Mutating a nanobody against a Pseudomonas DUF4242 protein

The target is a DUF4242 domain-containing protein from Pseudomonas: MKRYVIERHIPRAGQMNQAELAVAARHSHQVLKGLGGDIQWLHSYVTDDKLFCIYLAESPELIRRHAQISGFPADRITEVCNVLDAGHAAC

The starting nanobody, numbered sequentially like the target: QVQLVESGGGVVQTGDSLMLSCTVSGHTSSIVFMGWFRQTPRKQREFVAAIINPTDPTIYGNSVKGRFTVSRDNAKNMVYLRMNSLKPEDTAVYFCAVKITPNFRLLNPEDYDYWGQGTQVTVSS

Here is the predicted structure of the unmutated complex.
Amino acid sequence: MKRYVIERHIPRAGQMNQAELAVAARHSHQVLKGLGGDIQWLHSYVTDDKLFCIYLAESPELIRRHAQISGFPADRITEVCNVLDAGHAAC
Amino acid sequence: QVQLVESGGGVVQTGDSLMLSCTVSGHTSSIVFMGWFRQTPRKQREFVAAIINPTDPTIYGNSVKGRFTVSRDNAKNMVYLRMNSLKPEDTAVYFCAVKITPNFRLLNPEDYDYWGQGTQVTVSS
Repeated sequence: MKRYVIERHIPRAGQMNQAELAVAARHSHQVLKGLGGDIQWLHSYVTDDKLFCIYLAESPELIRRHAQISGFPADRITEVCNVLDAGHAAC
Repeated sequence: QVQLVESGGGVVQTGDSLMLSCTVSGHTSSIVFMGWFRQTPRKQREFVAAIINPTDPTIYGNSVKGRFTVSRDNAKNMVYLRMNSLKPEDTAVYFCAVKITPNFRLLNPEDYDYWGQGTQVTVSS
């Protein structure tokens, strides 16, 4: 599977409380169960008006299908080539 | 355009159960956020419960959690609120509301697009 960053414009997303985030997560999880093992949600960063969602998927078409079923926008889907972190500095 | 009609309100005694229904008609999307709110005189609308079509996750207000259950019947275009162990404090006008925008701000009435006219629930001591 390849790693993707999905940008989603969601006005006032940063105002969601923990109960609302849990409902959103349960909704996404139910959609993913219907799509099978070729797509996996890792986590999301929730900002004021935008989500950055990190997925593993066999293709971007599966990410678009998740967006269509869930109703979440998928404004930009970008394949991740590498992850650079502090561990790279130790090499 | 979406139209909402509540039914099932009435006068009941403390400890009774009651089921409210909401008929949802008109143009909707594949994702529909269906909520119940309630209002007493001089107070803002209080969030009661919501359910997300078609995946059916639910969320409840703290004052009703464990006593109320929201559900839906997609074939009948109905949303239900089963209210158990009713208290005088549950006396209010209950409103069905629908939100089509897929952001999960569910608790604030200003985020809902369509509203029913309301049904009165009165719980006697």

All structures and binding outcomes here come from prediction rather than measurement.

When isoleucine is modeled in place of Leu106, in the nanobody's CDR3 loop, the complex is destabilized. The leucine rests against the target's Val23 and hydrogen bonds to Glu20 through its backbone. Isoleucine branches closer to the main chain and may fit less easily, but this variant's pose is too uncertain to tell. The starting design remains the incumbent, the best so far.

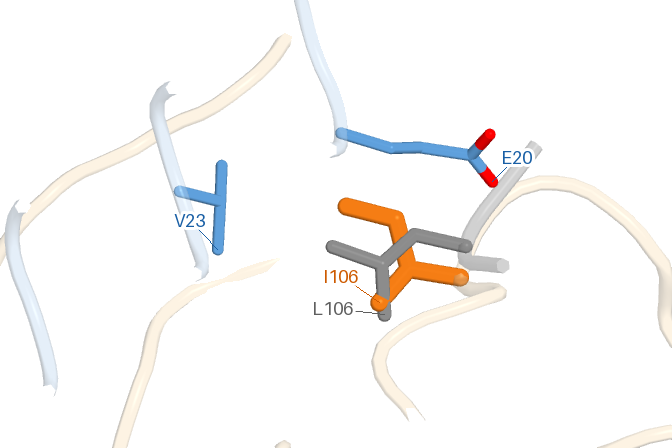
Isoleucine in place of Leu106 near Glu20 and Val23, with the old side chain gray, the new one orange and target residues blue. Only one of the repeated predictions is pictured each time, with dashes for its possible hydrogen bonds; the text goes by what most predictions agree on, which may be fewer bonds.

Tryptophan in place of Arg105 and valine in place of Leu107, both in CDR3, are predicted to be unfavorable for binding. The arginine lies against the target's Arg12 and hydrogen bonds to the Pro11 backbone, while the leucine meets Glu20. With no reliable pose for the variant, neither mutation can be singled out.

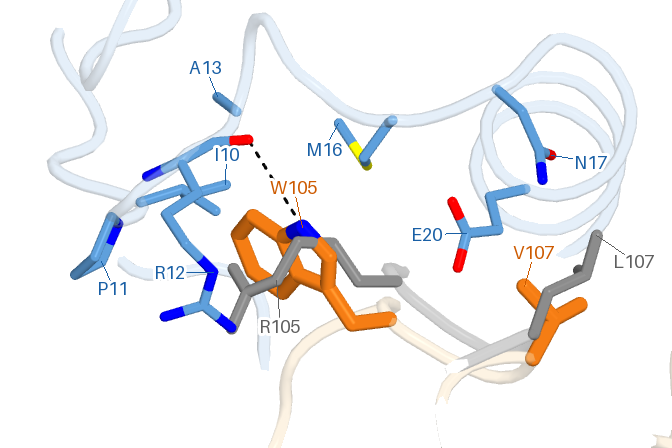
Tryptophan at 105 and valine at 107, with the target's Pro11, Arg12 and Glu20.

For proline in place of Ile31, glycine in place of Ile52 and histidine in place of Asp111, one in each CDR, predicted binding is far lower. Originally, Ile31 touches the target's Ser70, Ile52 covers Val23 and His27, and Asp111 forms a salt bridge with Arg12. Giving up hydrophobic bulk and a negative charge together is plausibly costly, though the new pose is uncertain.

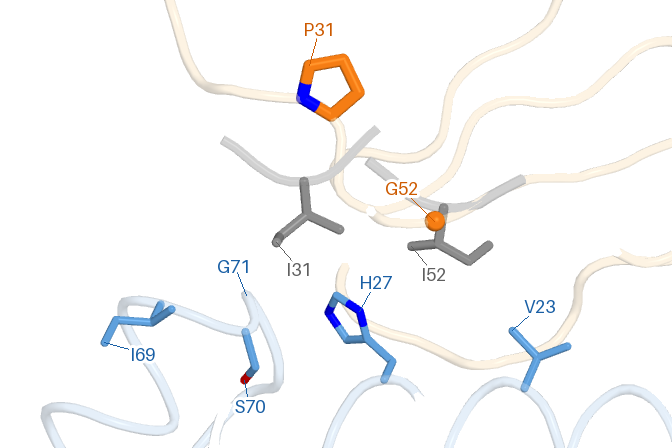
Glycine at 52 and proline at 31, with the target's Val23, His27 and Ser70.

Modeling isoleucine in place of Thr58 and leucine in place of Ile59, both in CDR2, with histidine in place of Asp111 destabilizes the complex. In the incumbent, the backbone of Thr58 bonds to the target's Arg26, and Ile59 sits on Ala19, Glu20 and Val23. Losing the acid at 111 is again a suspect, but no dependable pose emerges to check that.

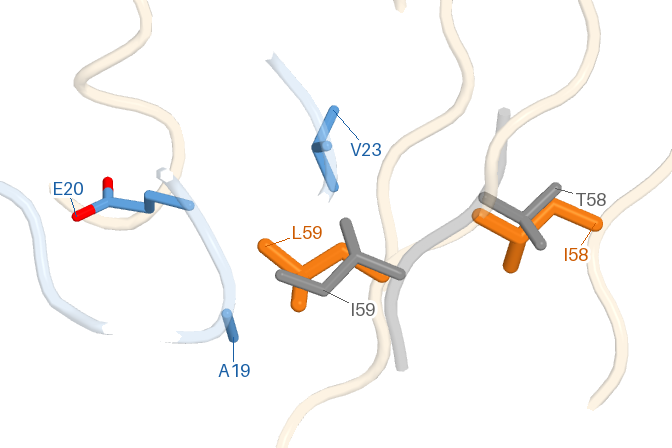
Leucine at 59 and isoleucine at 58, with the target's Ala19, Glu20 and Val23.

Valine in place of Pro57, in CDR2, has a favorable effect on predicted binding and gives a new incumbent. The proline sits on the target's Val23 and His27, whereas valine meets Arg26 and His27. Removing the ring may let the loop settle against this helix while keeping a nonpolar side chain there. Elsewhere, the nanobody's Arg105 reaches the target's Gln15 and Met16, and Ile59 leaves Glu20.

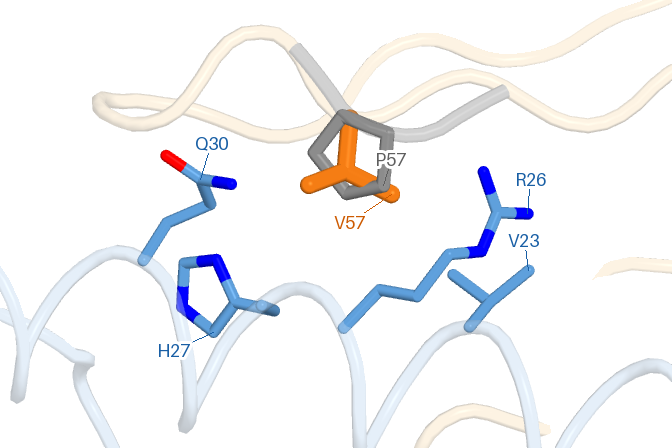
Valine in place of Pro57, with the target's Val23, Arg26 and His27.

For arginine in place of Pro54, in CDR2, and isoleucine in place of Leu107, predicted binding is lower. The proline nestles against the target's Ile69; arginine instead touches Gly71 and bonds to the Gln68 backbone. Isoleucine keeps the leucine's contacts with Glu20, but the nanobody's Pro102 and Arg105 slip off Pro73 and Met16, respectively. The new hydrogen bond may not repay the lost nonpolar contacts.

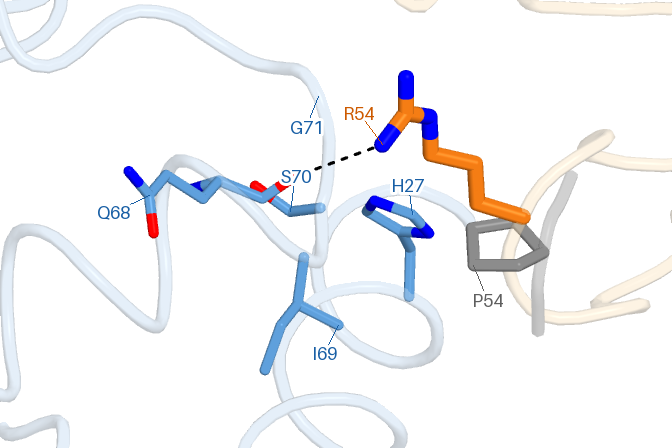
Arginine in place of Pro54, with the target's Gln68, Ile69 and Gly71.

When arginine in place of Asn108 and glutamate in place of Asp111 are modeled in CDR3, the complex is stabilized, and both mutations join the incumbent. Position 108 has no lasting target contact before or after. Glutamate preserves the salt bridge to the target's Arg12, and the nanobody's Ile31 picks up Gly71. The longer acid may reach its partner more comfortably, but the contacts do little to explain the gain.

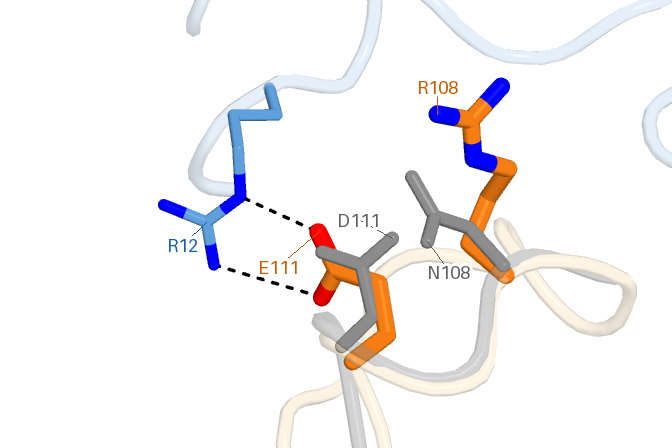
Glutamate at 111 and arginine at 108, with the target's Arg12.

Lysine in place of Pro102, in CDR3, is predicted to be neutral for binding. The proline leans on the target's Pro73, while lysine only grazes Ile10 and Gly71, and the nanobody's Ile31 loses Gly71. These contacts appear to be dispensable. With nothing gained, the incumbent keeps its proline.

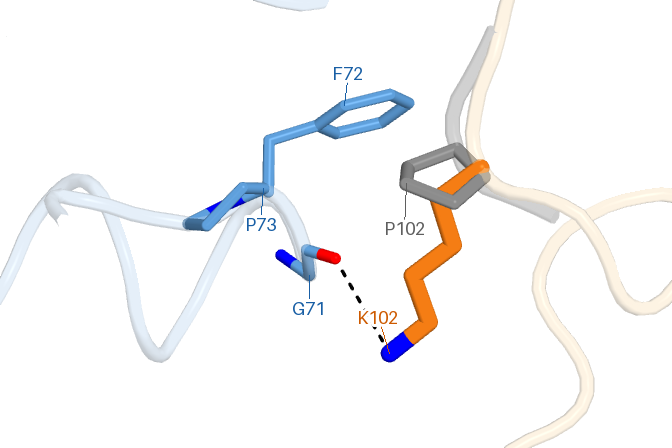
Lysine in place of Pro102, with the target's Gly71, Phe72 and Pro73.

For tryptophan in place of Thr55 and glutamate in place of Val57, both in CDR2, with asparagine in place of Leu107, predicted binding is much lower. The threonine hydrogen bonds to the target's His27 and touches Gln30; tryptophan gives up that bond and spreads across His27, Val31 and Ile69. Glutamate trades valine's packing for a salt bridge to Arg26, and asparagine only brushes Glu20.

The nanobody's Arg108 gains a salt bridge to Glu20, but its Ile52, Thr58 and Ile59 all lose contacts with the target helix. New charge pairs seem unable to make up for a disturbed CDR2 fit.

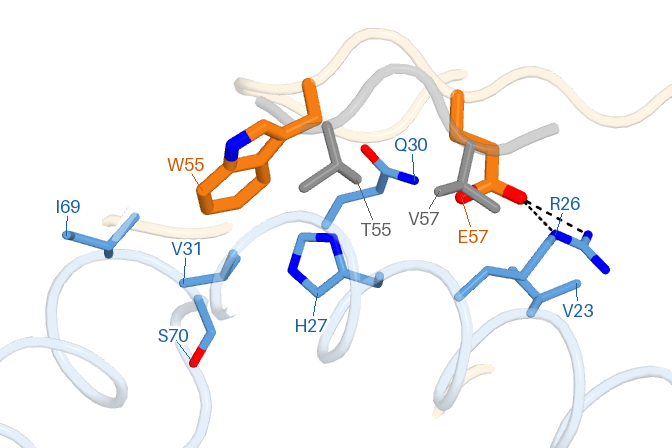
Tryptophan at 55 and glutamate at 57, with the target's Arg26, His27, Val31 and Ile69.

Modeling alanine in place of Thr55 and tryptophan in place of Phe104, in CDR3, strongly destabilizes the complex. Alanine still touches the target's His27 but cannot offer threonine's hydroxyl. The phenylalanine sits among the target's Val23, Ala24, His27 and Phe72, and tryptophan keeps these neighbors and adds Met16. However, the nanobody's Arg105 loses a hydrogen bond to Gln15, and Leu106 comes off Val23. The missing hydroxyl, crowding by the larger ring, or both could be responsible.

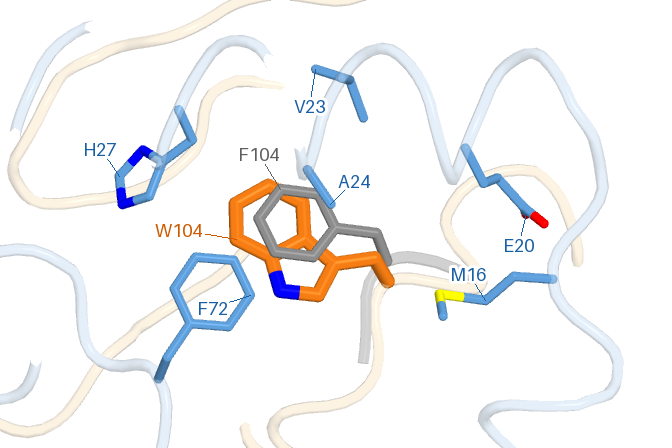
Tryptophan in place of Phe104, with the target's Met16, Val23, Ala24, His27 and Phe72.

Isoleucine in place of Val57, valine in place of Ile59 and tyrosine in place of Leu106 together favor predicted binding, and all three are carried forward. Isoleucine holds the target's Arg26 and His27 while releasing Val23, and the smaller valine at 59 keeps Val23 but leaves Ala19. Tyrosine lies across Glu20 and Val23, without the leucine's backbone bond to Glu20.

Other contacts shift too: the nanobody's Thr55 adds a backbone bond to Gln30, Pro54 meets Ile69 and Pro102 meets Ile10, while Thr58's bond to Arg26 and some packing by Ile31 and Arg105 disappear. The side chains may share the helix surface better this way, though no single mutation can take the credit.

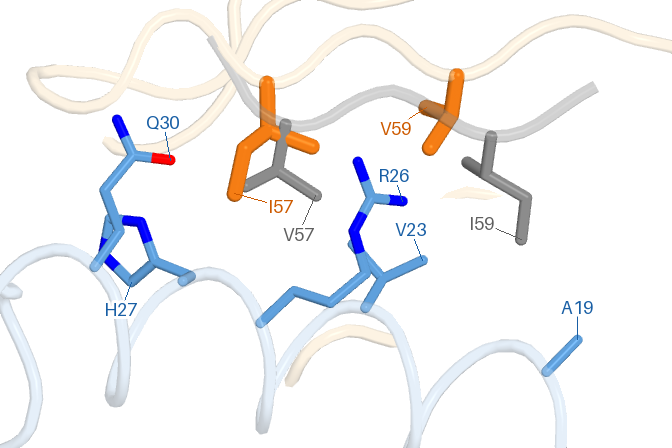
Isoleucine at 57 and valine at 59, with the target's Ala19, Val23, Arg26 and His27.

For glycine in place of Asn103, isoleucine in place of Leu107 and methionine in place of Glu111, all in CDR3, predicted binding falls sharply. The asparagine's hydrogen bond to the target's Pro11 backbone disappears, as does the glutamate's salt bridge to Arg12, and both replacements only skim this loop. Position 107 makes little contact either way. Losing those polar anchors is the likeliest cause, and glycine may also loosen CDR3.

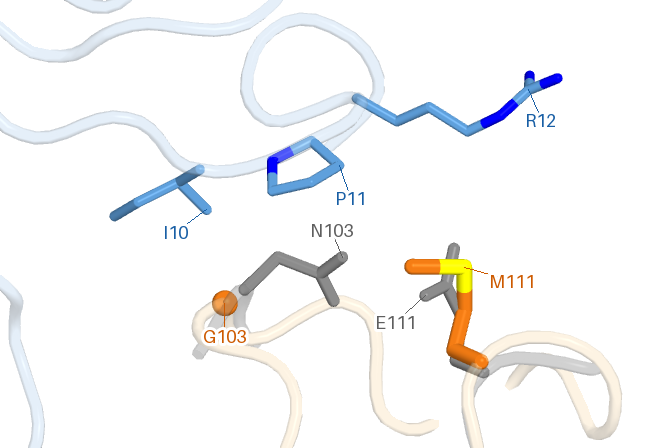
Glycine at 103 and methionine at 111, with the target's Ile10, Pro11 and Arg12.

When leucine in place of Pro54, lysine in place of Pro102 and leucine in place of Arg105 are modeled, the complex is essentially unaffected, so the incumbent stays. Leucine at 54 has only glancing contact around the target's Ile69. Lysine leaves Ile10 and Pro73 to touch Phe72 and bond to the Gly71 backbone. Leucine at 105 gives up arginine's hydrogen bond to Gln15, but lies along Arg12, Gln15 and Met16 and removes a positive charge from beside Arg12. Gains and losses may roughly cancel.

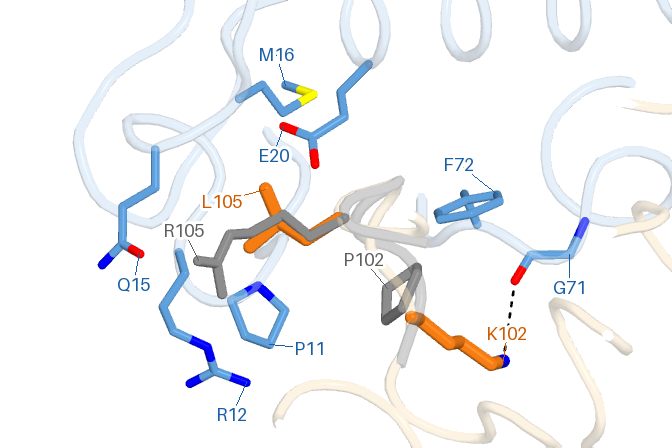
Leucine at 105 and lysine at 102, with the target's Arg12, Gln15, Met16, Gly71 and Phe72.

Aspartate in place of Asn53 and tyrosine in place of Ile57, both in CDR2, are unfavorable for predicted binding. The asparagine is lightly in touch with the target's His27 and Ile69, and aspartate finds no stable partner. Tyrosine keeps Arg26 but exchanges His27 for Val23, while the nanobody's Arg105 loses its bond to Gln15. The ring may be too bulky here, or the unpaired charge may carry a cost.

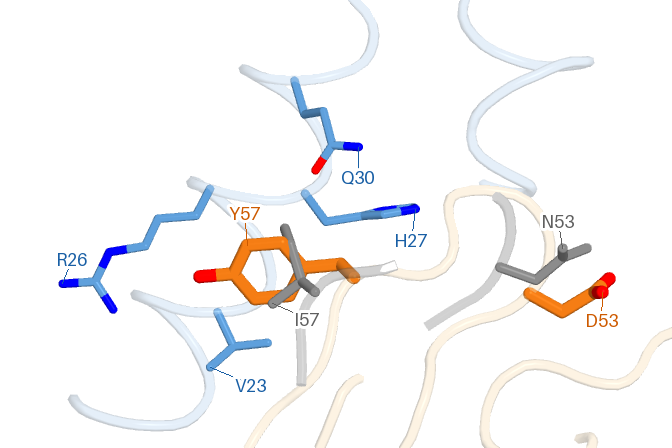
Tyrosine at 57 and aspartate at 53, with the target's Val23, Arg26 and His27.

For isoleucine in place of Asn103 and histidine in place of Arg105, predicted binding is far lower. Isoleucine abandons the hydrogen bond to the target's Pro11 and lies against His27 and Phe72. Histidine bonds to the backbone of Pro11 and Arg12, giving up arginine's bond to Gln15. Meanwhile, the nanobody's Thr101 leaves Pro11, Glu111 loses its packing against Arg12, and Arg108 reaches Gln15, bringing its positive charge near Arg12. This suggests that CDR3 has rearranged into a poorer fit.

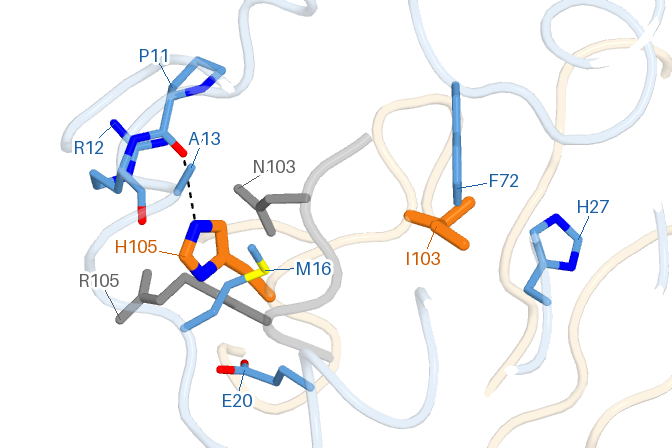
Histidine at 105 and isoleucine at 103, with the target's Pro11, Arg12, His27 and Phe72.

Modeling leucine in place of Phe104 destabilizes the complex. Leucine still reaches the target's Ala24 and Phe72, but no longer Val23 or His27. This lone mutation implicates the phenylalanine directly: its broad, flat ring appears to fill a space that a smaller hydrophobic side chain cannot.

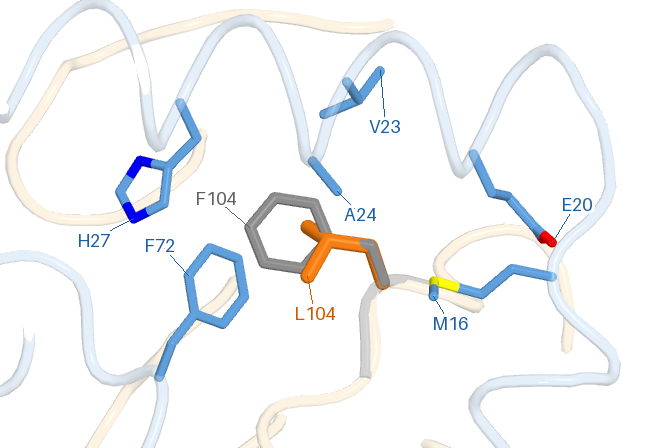
Leucine in place of Phe104, with the target's Val23, Ala24, His27 and Phe72.

Glutamine in place of Tyr106 has an unfavorable effect on predicted binding. Where the tyrosine covers the target's Glu20 and Val23, glutamine only grazes them, and the nanobody's Pro102 also loses Ile10 and Pro73. A flexible polar side chain seems a poor substitute for a ring on this partly nonpolar stretch of helix.

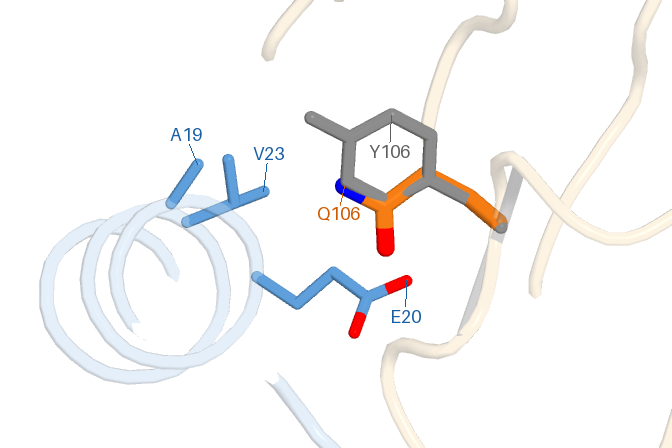
Glutamine in place of Tyr106, with the target's Ala19, Glu20 and Val23.

For isoleucine in place of Phe104, predicted binding is much lower. Isoleucine keeps the target's Val23, Ala24 and Phe72 and adds Met16 but, like leucine, misses His27. Both results suggest that the ring's contact with His27 matters. The contacts do not explain why the penalty is larger with isoleucine.

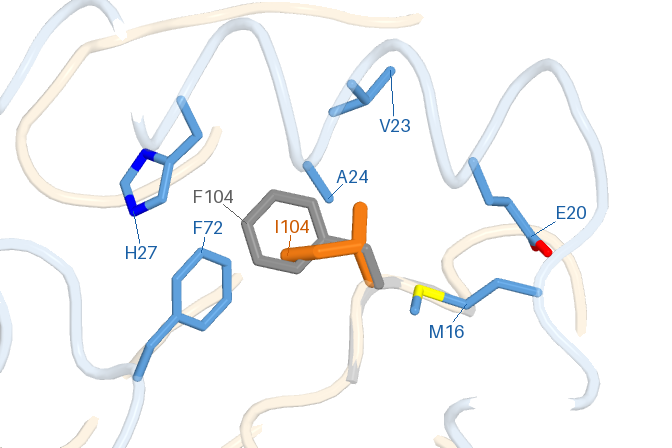
Isoleucine in place of Phe104, with the target's Met16, Val23, Ala24, His27 and Phe72.

When valine in place of Thr101 and threonine in place of Asn103 are modeled in CDR3, the complex is destabilized. Valine touches the target's Pro11 as the original threonine does. The new threonine at 103 keeps the bond to the Pro11 backbone and adds packing along Ile10, Pro11 and Arg12, while the nanobody's Pro102 loses Ile10. These modest changes offer no clear reason for the decline.

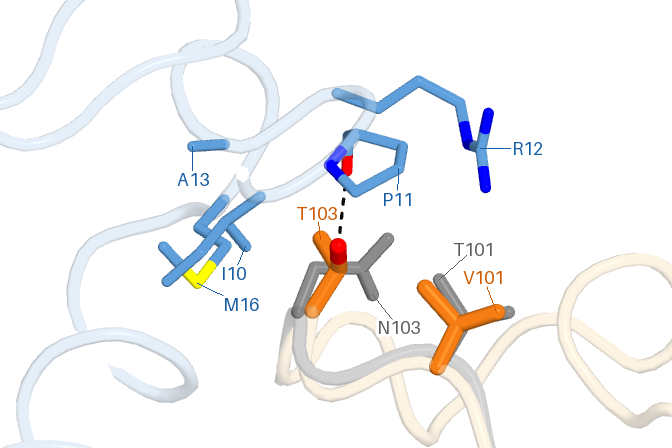
Threonine at 103 and valine at 101, with the target's Ile10, Pro11 and Arg12.

The best design overall carries Ile57, Val59, Tyr106, Arg108 and Glu111. It has a confidently modeled interface and is predicted to bind far better than the starting nanobody.

Its sequence is: QVQLVESGGGVVQTGDSLMLSCTVSGHTSSIVFMGWFRQTPRKQREFVAAIINPTDITVYGNSVKGRFTVSRDNAKNMVYLRMNSLKPEDTAVYFCAVKITPNFRYLRPEEYDYWGQGTQVTVSS

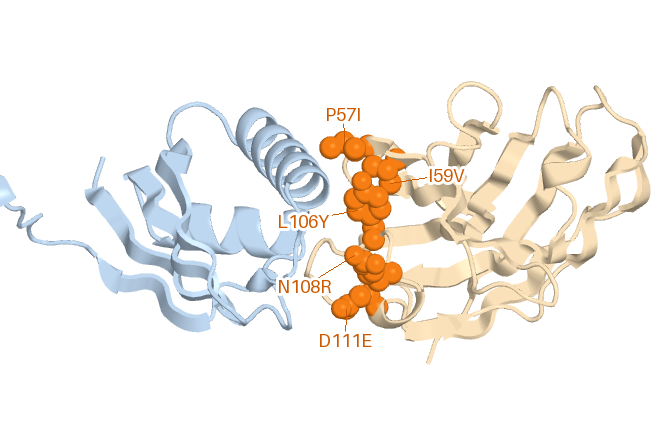
The final complex, with the target pale blue, the nanobody pale orange and side chains that differ from the start as orange spheres.

Against this target, the predictions favor a binder that covers the helix face from Glu20 to Gln30. The clearest preference is for phenylalanine at nanobody position 104, set among the target's Val23, Ala24, His27 and Phe72. Tyrosine suits 106, over Glu20 and Val23. In CDR2, the favored arrangement has branched nonpolar side chains at 52, 57 and 59, with threonine at 55 hydrogen bonding to His27.

At the target's Pro11 and Arg12, the predictions favor polar partners: asparagine at nanobody position 103 for the backbone, and an acid at 111 for the arginine. Support for these and for Thr55 comes from combined mutations, so it is less direct. Position 102 tolerates lysine, and 54 and 105 accept leucine alongside it.

The predictions argue against leucine or isoleucine at 104, glutamine or isoleucine at 106 and, more tentatively, charged or bulky aromatic side chains at 57 and removal of the acid at 111. An extra hydrogen bond or salt bridge does not appear to be worth disturbing the packing on the target's helix.